# An antibody Fv against bacterial fasciclin

The starting design is an antibody Fv that sits across helices and neighbouring loops of a bacterial fasciclin. All structures and binding effects described here are computed, and none of these antibodies has been made or assayed.

Target: MGDSIVDIAVADGRFTTLVAAVQAAGLAETLAGEGSFTVFAPTDDAFAALPEGTVEGLLNDIPALTDILLYHVVDGAVPAETVVTLDSATTLQGSDVTIEVRDGNVFLNGDVQVIITDIQASNGIIHVIDGVLLPQ

Starting design: VH: QVQLVQSGAEVKKPGSSVKVSCKSSGGTYSIYIVSWVRQAPGQGLDWMGGILPEFEAAAYAQKFQGRVTISADIFSNTAYMELNSLTSEDTAVYFCARLDIRTGGEYKEVWGQGTTVTVSS VL: QSALTQPPAVSGTPGQRVTISCSGSDSIDPNAEFNWYQQFPGTAPKLLIYSNNKRPSVVPDRFSGSKSGTSASLAISGLQSEDEAEYYCAAMDYILKGRVFGGGTQLTVL

Predicted complex (target, then binder):
């Protein structure tokens, strides 16, 4: 009983692909449990913009899915006011996401925009993004 | 093609509990979210919570927290909503709604027929 | 008091265009996405618009949605007598961490 990152995503209903992917990769317990995380959460529209069949393929390739999901997670609660001061953030996947501010908007890896910031969860912060981050 | 069938109407006394079921049939998707929404007579829609049955991940509206339990049985494709400590203000039609995970295309959201719960002494 | 405010009633005549408004309180994020639902008496709601302005394929294109900041609008063009129903907007409230519905708007077709 709480409002963990996973619980908020289930309630929202715009993150059905993300929630299904997190559980398929075995990451739901990790992200619902102890610790503090920052999740850059793609909407279902963001996933739908991927080439047809991409999500289905990843659900059948758990190592690749896990790699991509962990690339959306940063250890620690990083509010938007901190994000805008950084040139990059190291993800749980191990690679960096680049960060750029253009006209008051935050862009990740050049073209993925943060559209809602600072959604507070019991175990961290959610920032909603309009594209799927792929490790470079 | 997914259809939701809810359990039948119930008449309850104050202080008791009610458990409403919502069974999915048809379609090809196995991963979905079930939401529970109620509507008191002459009133609007009131979100109670939801569950992703495959993962046992449930979320609750703050106003119902502590009184409502949302659960599911993935083998029977049935979700449940149990509301305890009933008062006359809980008299309402209780709906379930299913939202299939979206891997492309449009959202597919279907609703059950509703279950009338009447709380009276 | 709902975080989403709708007029309680609107009316129109067949063939006309009507608009139903939905105003979000300060608790609704400026980039929140709005859904719209249609409900006939004695039946369950039906999803009409999602993601502010997107329409399921089964919904006629005379239904459209738009959004400006925390306010959303449903437009119905070519109004028909069978459009007489209750209409609800909905959005996520990230302060309450739950879904919220507007109070509903009864559309009467004269």
């Amino acid at each position: 009983m709480g409002d963990s990152i996973v619980d908020i995503a289930v309630a929202d209903g715009r993150f059905t692909t993300l929630v299904a992917a997190v559980q398929a990769a075995g990451l739901a317990e990790t992200l619902a449990g102890e610790g503090s995380f920052t999740v850059f959460a793609p909407t279902d529209d963001a996933f739908a913009a991927l080439p047809e069949g991409t999500v289905e393929g990843l659900l059948n390739d758990i190592p690749a899915l896990t790699d991509i999901l962990l690339y959306h997670v940063v250890d620690g609660a990083v509010p938007a006011e901190t994000v805008v001061t950084l040139d990059s953030a190291t993800t749980l996947q191990g690679s960096d996401v680049t960060i750029e501010v253009r006209d008051g908007n935050v862009f990740l890896n050049g073209d993925v925009q943060v559209i809602i910031t600072d959604i507070q969860a019991s175990n961290g912060i959610i920032h909603v993004i309009d594209g799927v981050l792929l490790p470079q | 093609q997914v259809q939701l069938v809810q359990s039948g109407a119930e008449v309850k006394k104050p202080g008791s509990s009610v458990k409403v079921s919502c069974k999915s049939s048809g379609g090809t998707y196995s991963i979905y979210i079930v939401s529970w929404v109620r509507q008191a007579p002459g009133q609007g829609l009131d979100w109670m919570g939801g569950i992703l049955p495959e993962f046992e991940a449930a979320a609750y509206a703050q106003k119902f927290q502590g009184r409502v339990t949302i659960s599911a049985d993935i083998f029977s494709n049935t979700a449940y909503m149990e509301l305890n400590s009933l008062t006359s203000e809980d008299t309402a039609v209780y709906f379930c709604a299913r939202l299939d995970i979206r891997t492309g295309g449009e959202y597919k959201e279907v609703w059950g027929q509703g279950t009338t719960v009447t709380v009276s002494s | 008091q709902s975080a989403l405010t709708q007029p309680p009633a609107v009316s129109g005549t067949p063939g006309q265009r009507v608009t139903i408004s939905c105003s979000g309180s300060d608790s609704i994020d400026p980039n929140a996405e709005f859904n719209w639902y249609q409900q006939f008496p004695g039946t369950a709601p039906k999803l009409l618009i999602y993601s502010n302005n997107k329409r399921p394929s089964v919904v006629p294109d005379r239904f459209s949605g738009s959004k400006s900041g925390t306010s959303a609008s449903l437009a119905i063009s070519g109004l028909q007598s069978e459009d007489e129903a209750e209409y609800y907007c909905a959005a996520m409230d990230y302060i309450l961490k739950g879904r919220v519905f507007g109070g509903g708007t009864q559309l009467t077709v004269l």

Antibody residues are marked HC (heavy chain) or LC (light chain) and numbered sequentially along each chain. Unmarked residues belong to the target.

HC Ile33, HC Leu52 and HC Phe55 cover a helical surface formed by Val10, Val19 and Gln23, while HC Arg102 and LC Lys54 form salt bridges with Asp45. LC Glu33 pairs with Arg14, and LC Tyr94 lies between Asp12, Arg14 and the nonpolar side chains of Ile116 and Ile119. Each candidate is built on and compared with the parent, the best design so far.

## The Ala11 region and the heavy-chain CDR3

LC D29P + LC R99P is predicted to impair binding severely. LC Asp29 rests against Ile116 and LC Arg99 against Ala11, but the prolines only graze these partners. LC Lys97 also loses its packing against Gln120, although HC Thr103 gains contact with Glu56. Neither proline can be blamed alone.

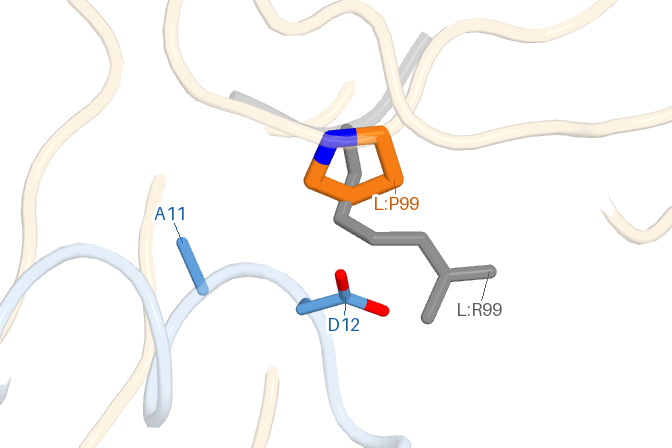
LC R99P beside Ala11 and Asp12, with the old side chain gray, the new one orange and target residues blue. These views use one predicted model apiece and draw its polar contacts as dashes; the description keeps to bonds found in a majority of the models.

With HC L99I + HC T103S, computed binding goes down. The serine gains a hydrogen bond to Glu56, but the isoleucine only brushes Gly13 and Thr16, where leucine fits closely, and HC Tyr107 loses its hold on Asp44. These losses may outweigh the new bond.

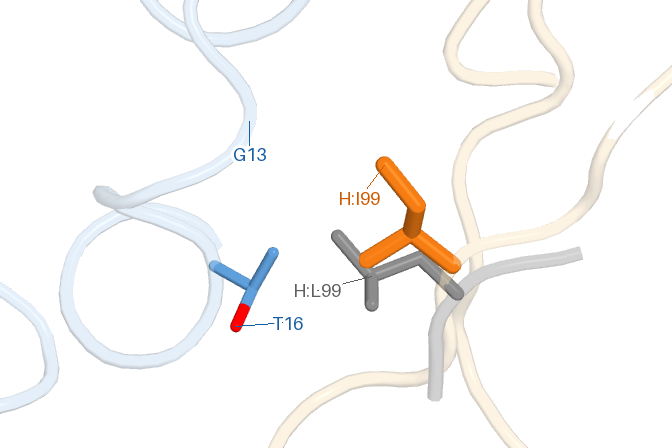
HC L99I with Gly13 and Thr16.

HC T103R + LC A32T is predicted to boost binding, and this candidate becomes the parent. Contacts are faint before and after: HC 103 stays near Glu56 and exchanges Thr17 and Val55 for Leu59, while LC 32 stays near Ile116 and approaches Arg14. Attraction between the new arginine and Glu56 is plausible, but the contacts do not clearly explain the gain.

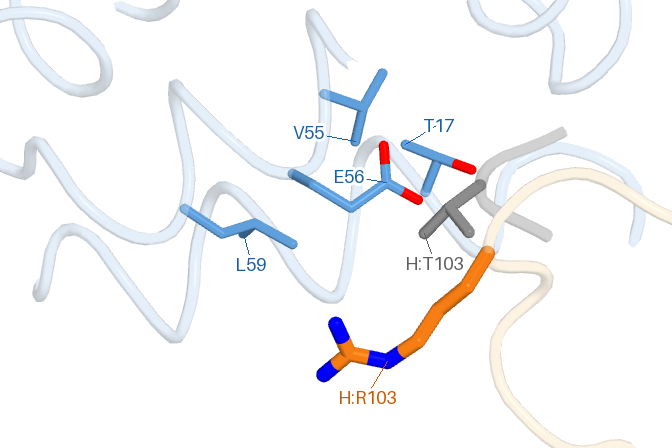
HC T103R with Thr17, Val55, Glu56 and Leu59.

## Around Arg14 and Ile116

Computed binding falls steeply with LC E33V + LC Y94G, and the candidate cannot be placed reliably on the target. Valine cannot keep the parent's salt bridge to Arg14. Glycine removes a tyrosine that hydrogen-bonds to Asp12 and Arg14 while covering Ile116 and Ile119. Any relief of repulsion between LC Glu33 and Asp45 appears insufficient to compensate.

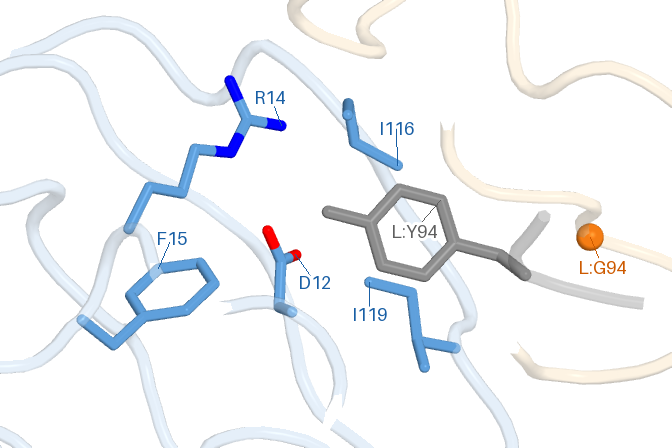
LC Y94G laid onto the parent's pose, with Asp12, Arg14, Ile116 and Ile119.

HC A59G + LC Y94T is predicted to diminish binding greatly, again leaving the pose uncertain. Glycine gives up the methyl group with which HC Ala59 meets Asp7. Threonine retains a hydroxyl at LC 94, but is probably too short to reach both the polar and the nonpolar partners of the tyrosine.

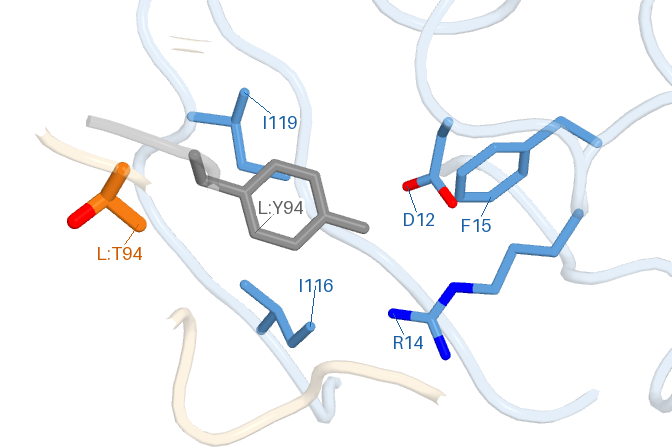
LC Y94T laid onto the parent's pose, with Asp12, Arg14, Ile116 and Ile119.

For HC L99S + LC D29R, computed binding goes down. The arginine keeps the contact with Ile116 and adds a hydrogen bond to the Thr117 backbone. The small serine, however, lets go of Gly13 and Thr16. HC Ile33 also loses Val10, and HC Phe55 loses Val6 and Val19. Despite some new contacts elsewhere, poorer nonpolar packing is a likely cost.

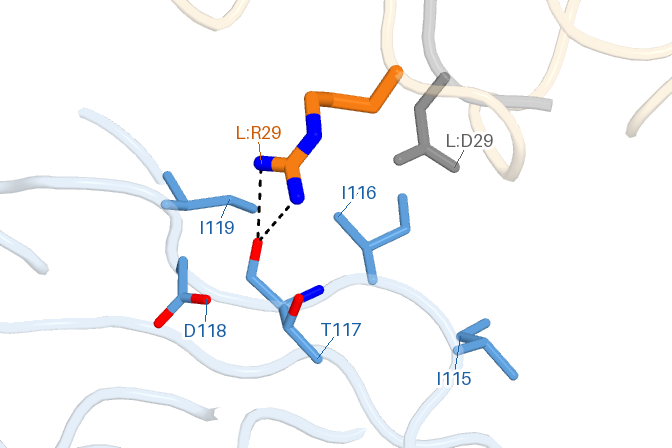
LC D29R beside the target segment from Ile115 to Ile119.

LC N31F + LC K54G is predicted to impair binding sharply, and no dependable pose emerges. A phenyl ring cannot replace the asparagine's hydrogen bond to the Ile115 backbone, and glycine cannot replace the lysine's salt bridge to Asp45. Either loss could contribute.

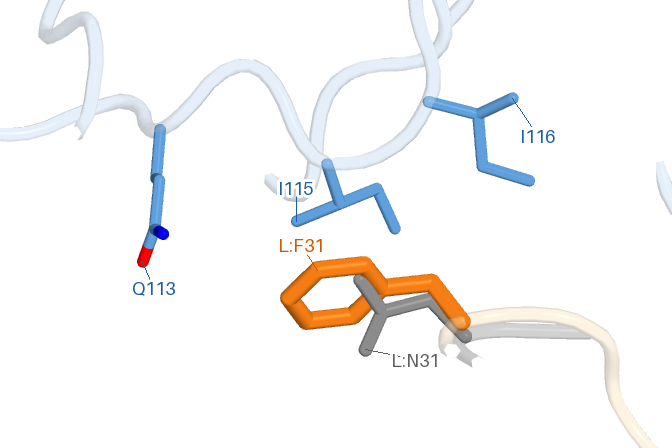
LC N31F with Gln113, Ile115 and Ile116.

## The Gln23 helix and the acidic patch

With HC F55W + LC K97Y, computed binding drops far below the parent's. HC Phe55 nestles among Val6, Val19, Val22, Gln23 and Ala28, while LC Lys97 lies along Asp3, Ile8 and Gln120 and hydrogen-bonds to the Gln120 backbone. Both replacements are bulkier, and tyrosine removes a positive charge near Asp3, but the pose is too uncertain to show what matters.

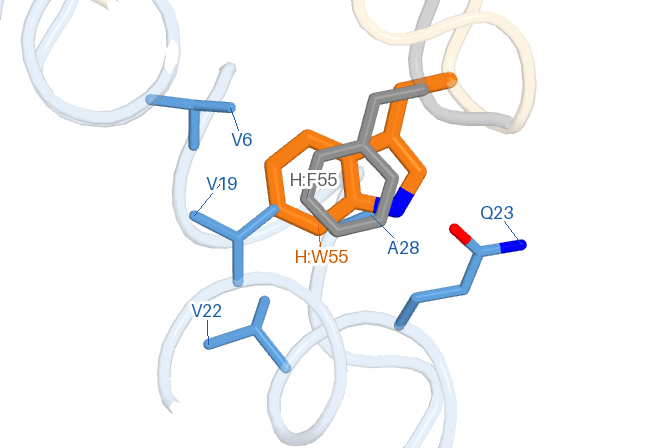
HC F55W laid onto the parent's pose, with Val6, Val19, Val22, Gln23 and Ala28.

HC E54L + HC R102K is predicted to diminish binding markedly, with no trustworthy placement. In the parent, HC Glu54 leans on Gln23, and HC Arg102 pairs with Asp45, touches Asp44 and uses its backbone to hydrogen-bond to Thr16 and Thr17. Lysine keeps the charge but may not reproduce the reach and geometry of arginine. The leucine could equally be responsible.

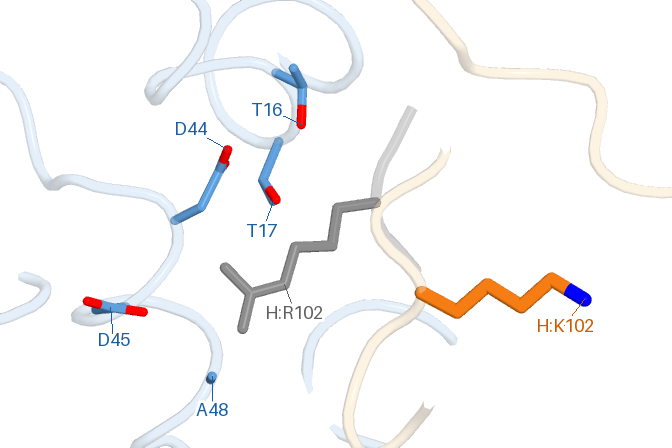
HC R102K with Thr16, Thr17, Asp44 and Asp45.

Computed binding goes up with HC I101N + LC R99P, and both substitutions are carried forward. HC 101 leaves Thr16 and Ala20 for Asp44, a reasonable neighbour for a polar amide. LC 99 trades a hydrogen bond to the Asp12 backbone for packing against Ala11.

The pose shifts as well. HC Ile31 and HC Ile33 settle on Thr16, HC Phe55 moves from Val6 and Val19 to Ala20, and HC Leu52 leaves Val10. The benefit may lie in this rearrangement. LC R99P also occurs in the unfavorable first candidate, which shows why a pair's outcome cannot be assigned to each member.

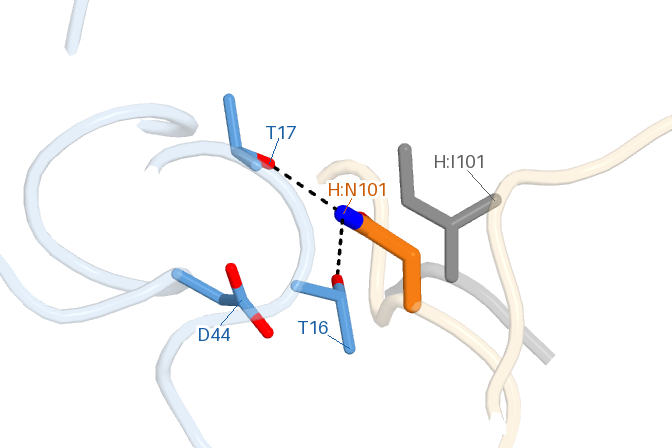
HC I101N with Thr16, Thr17 and Asp44, the old binder laid onto the new pose.

HC R103N + LC N31F is predicted to impair binding. HC Arg103 now forms a salt bridge with Glu56, whereas the shorter, neutral asparagine finds no lasting partner. At LC 31, phenylalanine still lies against Ile115 and Ile116 but forfeits the hydrogen bond to the Ile115 backbone. Nonpolar contact seems not to make up for these polar losses.

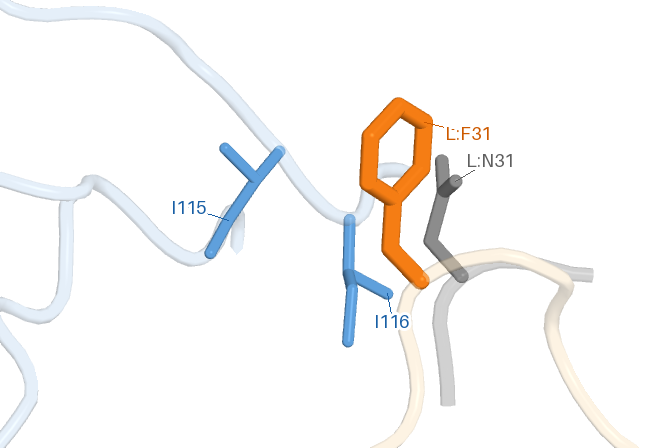
LC N31F with Ile115 and Ile116.

HC N101D + LC G98A is predicted to improve binding and gives the new parent. The aspartate only skims Thr16, Thr17 and Asp44, where asparagine presses against Asp44, and LC 98 remains at the fringe of Ala11. The contacts do not explain the gain, particularly with an acid placed near Asp44. Alanine might stiffen its loop.

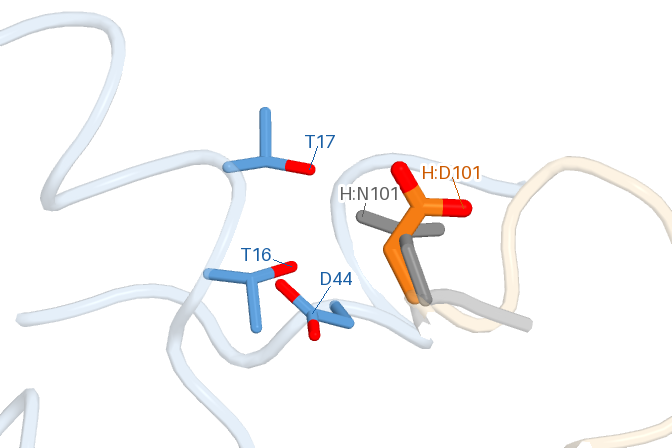
HC N101D with Thr16, Thr17 and Asp44.

## The helical face and the light-chain CDR3

Computed binding declines steeply with HC F55W + HC L99P. HC Phe55 contacts Ala20 and Gln23, with a hydrogen bond from its backbone to the latter. Tryptophan spreads over Val6, Val19, Val22, Gln23 and Ala28 but lacks that bond. Proline loses the leucine's light touch on Gly13 and Thr16, and may distort the loop, since HC Arg102 and HC Arg103 lose packing against Asp45 and Ala48, respectively.

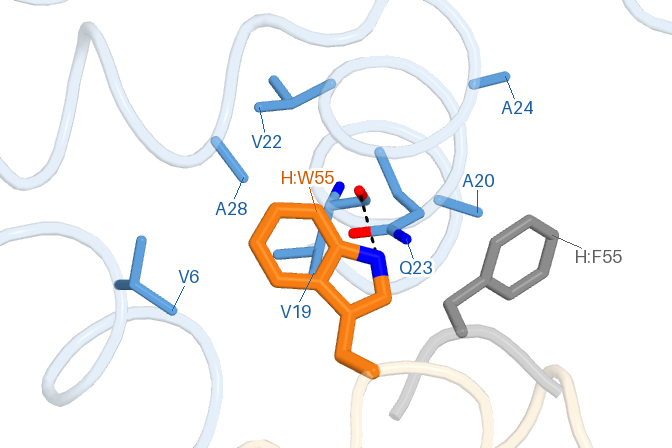
HC F55W with Val6, Val19, Ala20, Val22, Gln23 and Ala28.

HC A57I + LC Y94E is predicted to diminish binding drastically, and the pose is unresolved. Isoleucine adds bulk where alanine already meets Gln23. Glutamate removes the ring over Ile116 and Ile119 and would put a negative charge near Asp12, a hydrogen-bond partner of the tyrosine. As with glycine and threonine here, loss of the tyrosine is a plausible cause.

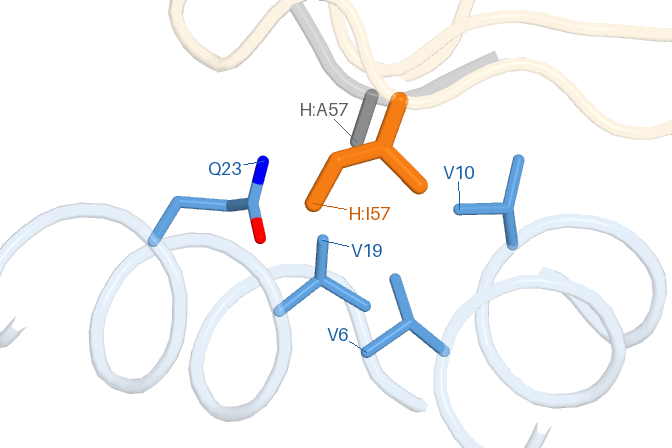
HC A57I laid onto the parent's pose, with Val6, Val10, Val19 and Gln23.

With LC D29L + LC M92Y, computed binding goes down by a wide margin. Leucine sits more loosely on Ile116 than aspartate does. Tyrosine keeps the methionine's contacts with Ala11 and Asp12 and adds Ile8, but the salt bridge from LC Glu33 to Arg14 disappears, perhaps at greater cost than the added packing repays.

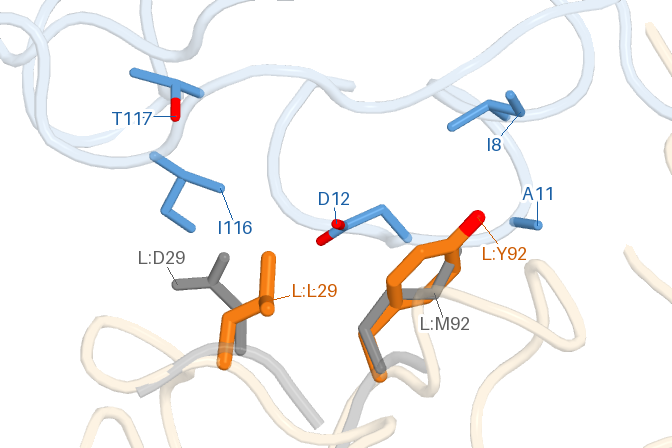
LC D29L + LC M92Y with Ile8, Ala11, Asp12, Ile116 and Thr117.

## What the fasciclin surface favors

The best design carries HC I101D + HC T103R + LC A32T + LC G98A + LC R99P. Its interface is modelled with confidence, and it is predicted to bind far better than the starting design.

Final design: VH: QVQLVQSGAEVKKPGSSVKVSCKSSGGTYSIYIVSWVRQAPGQGLDWMGGILPEFEAAAYAQKFQGRVTISADIFSNTAYMELNSLTSEDTAVYFCARLDDRRGGEYKEVWGQGTTVTVSS VL: QSALTQPPAVSGTPGQRVTISCSGSDSIDPNTEFNWYQQFPGTAPKLLIYSNNKRPSVVPDRFSGSKSGTSASLAISGLQSEDEAEYYCAAMDYILKAPVFGGGTQLTVL

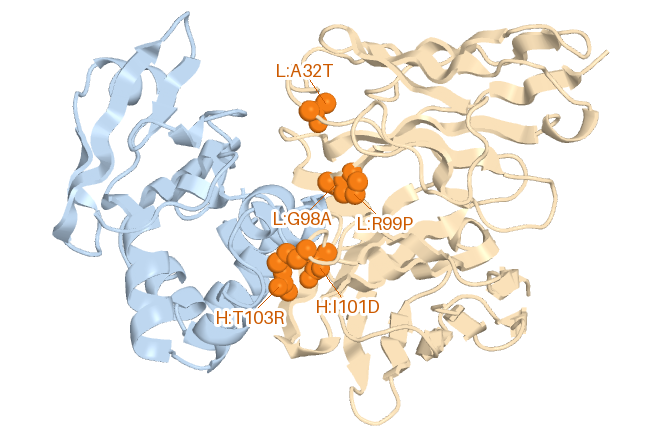
The final complex, with the target pale blue, the binder pale orange and side chains that differ from the start as orange spheres.

Because the substitutions come in pairs, preferences at single positions are inferences. The predictions favor arginines at HC 102 and HC 103, facing Asp45 and Glu56, and accept a small polar or acidic residue at HC 101. Over the surface from Val10 to Gln23 they favor nonpolar cover from HC Ile31, HC Ile33, HC Leu52 and HC Phe55, with alanines at HC 57 and HC 59 and leucine kept at HC 99.

On the light chain, the predictions favor LC Tyr94 for its combination of ring and hydroxyl, LC Glu33 opposite Arg14, and the amide of LC Asn31 at the Ile115 backbone. They also favor keeping LC Asp29 by Ile116 and LC Lys97 by Asp3 and Gln120. They argue against replacing LC Tyr94, and against larger aromatic side chains at HC 55, LC 31 or LC 92, where the added bulk comes with the loss of a hydrogen bond or salt bridge.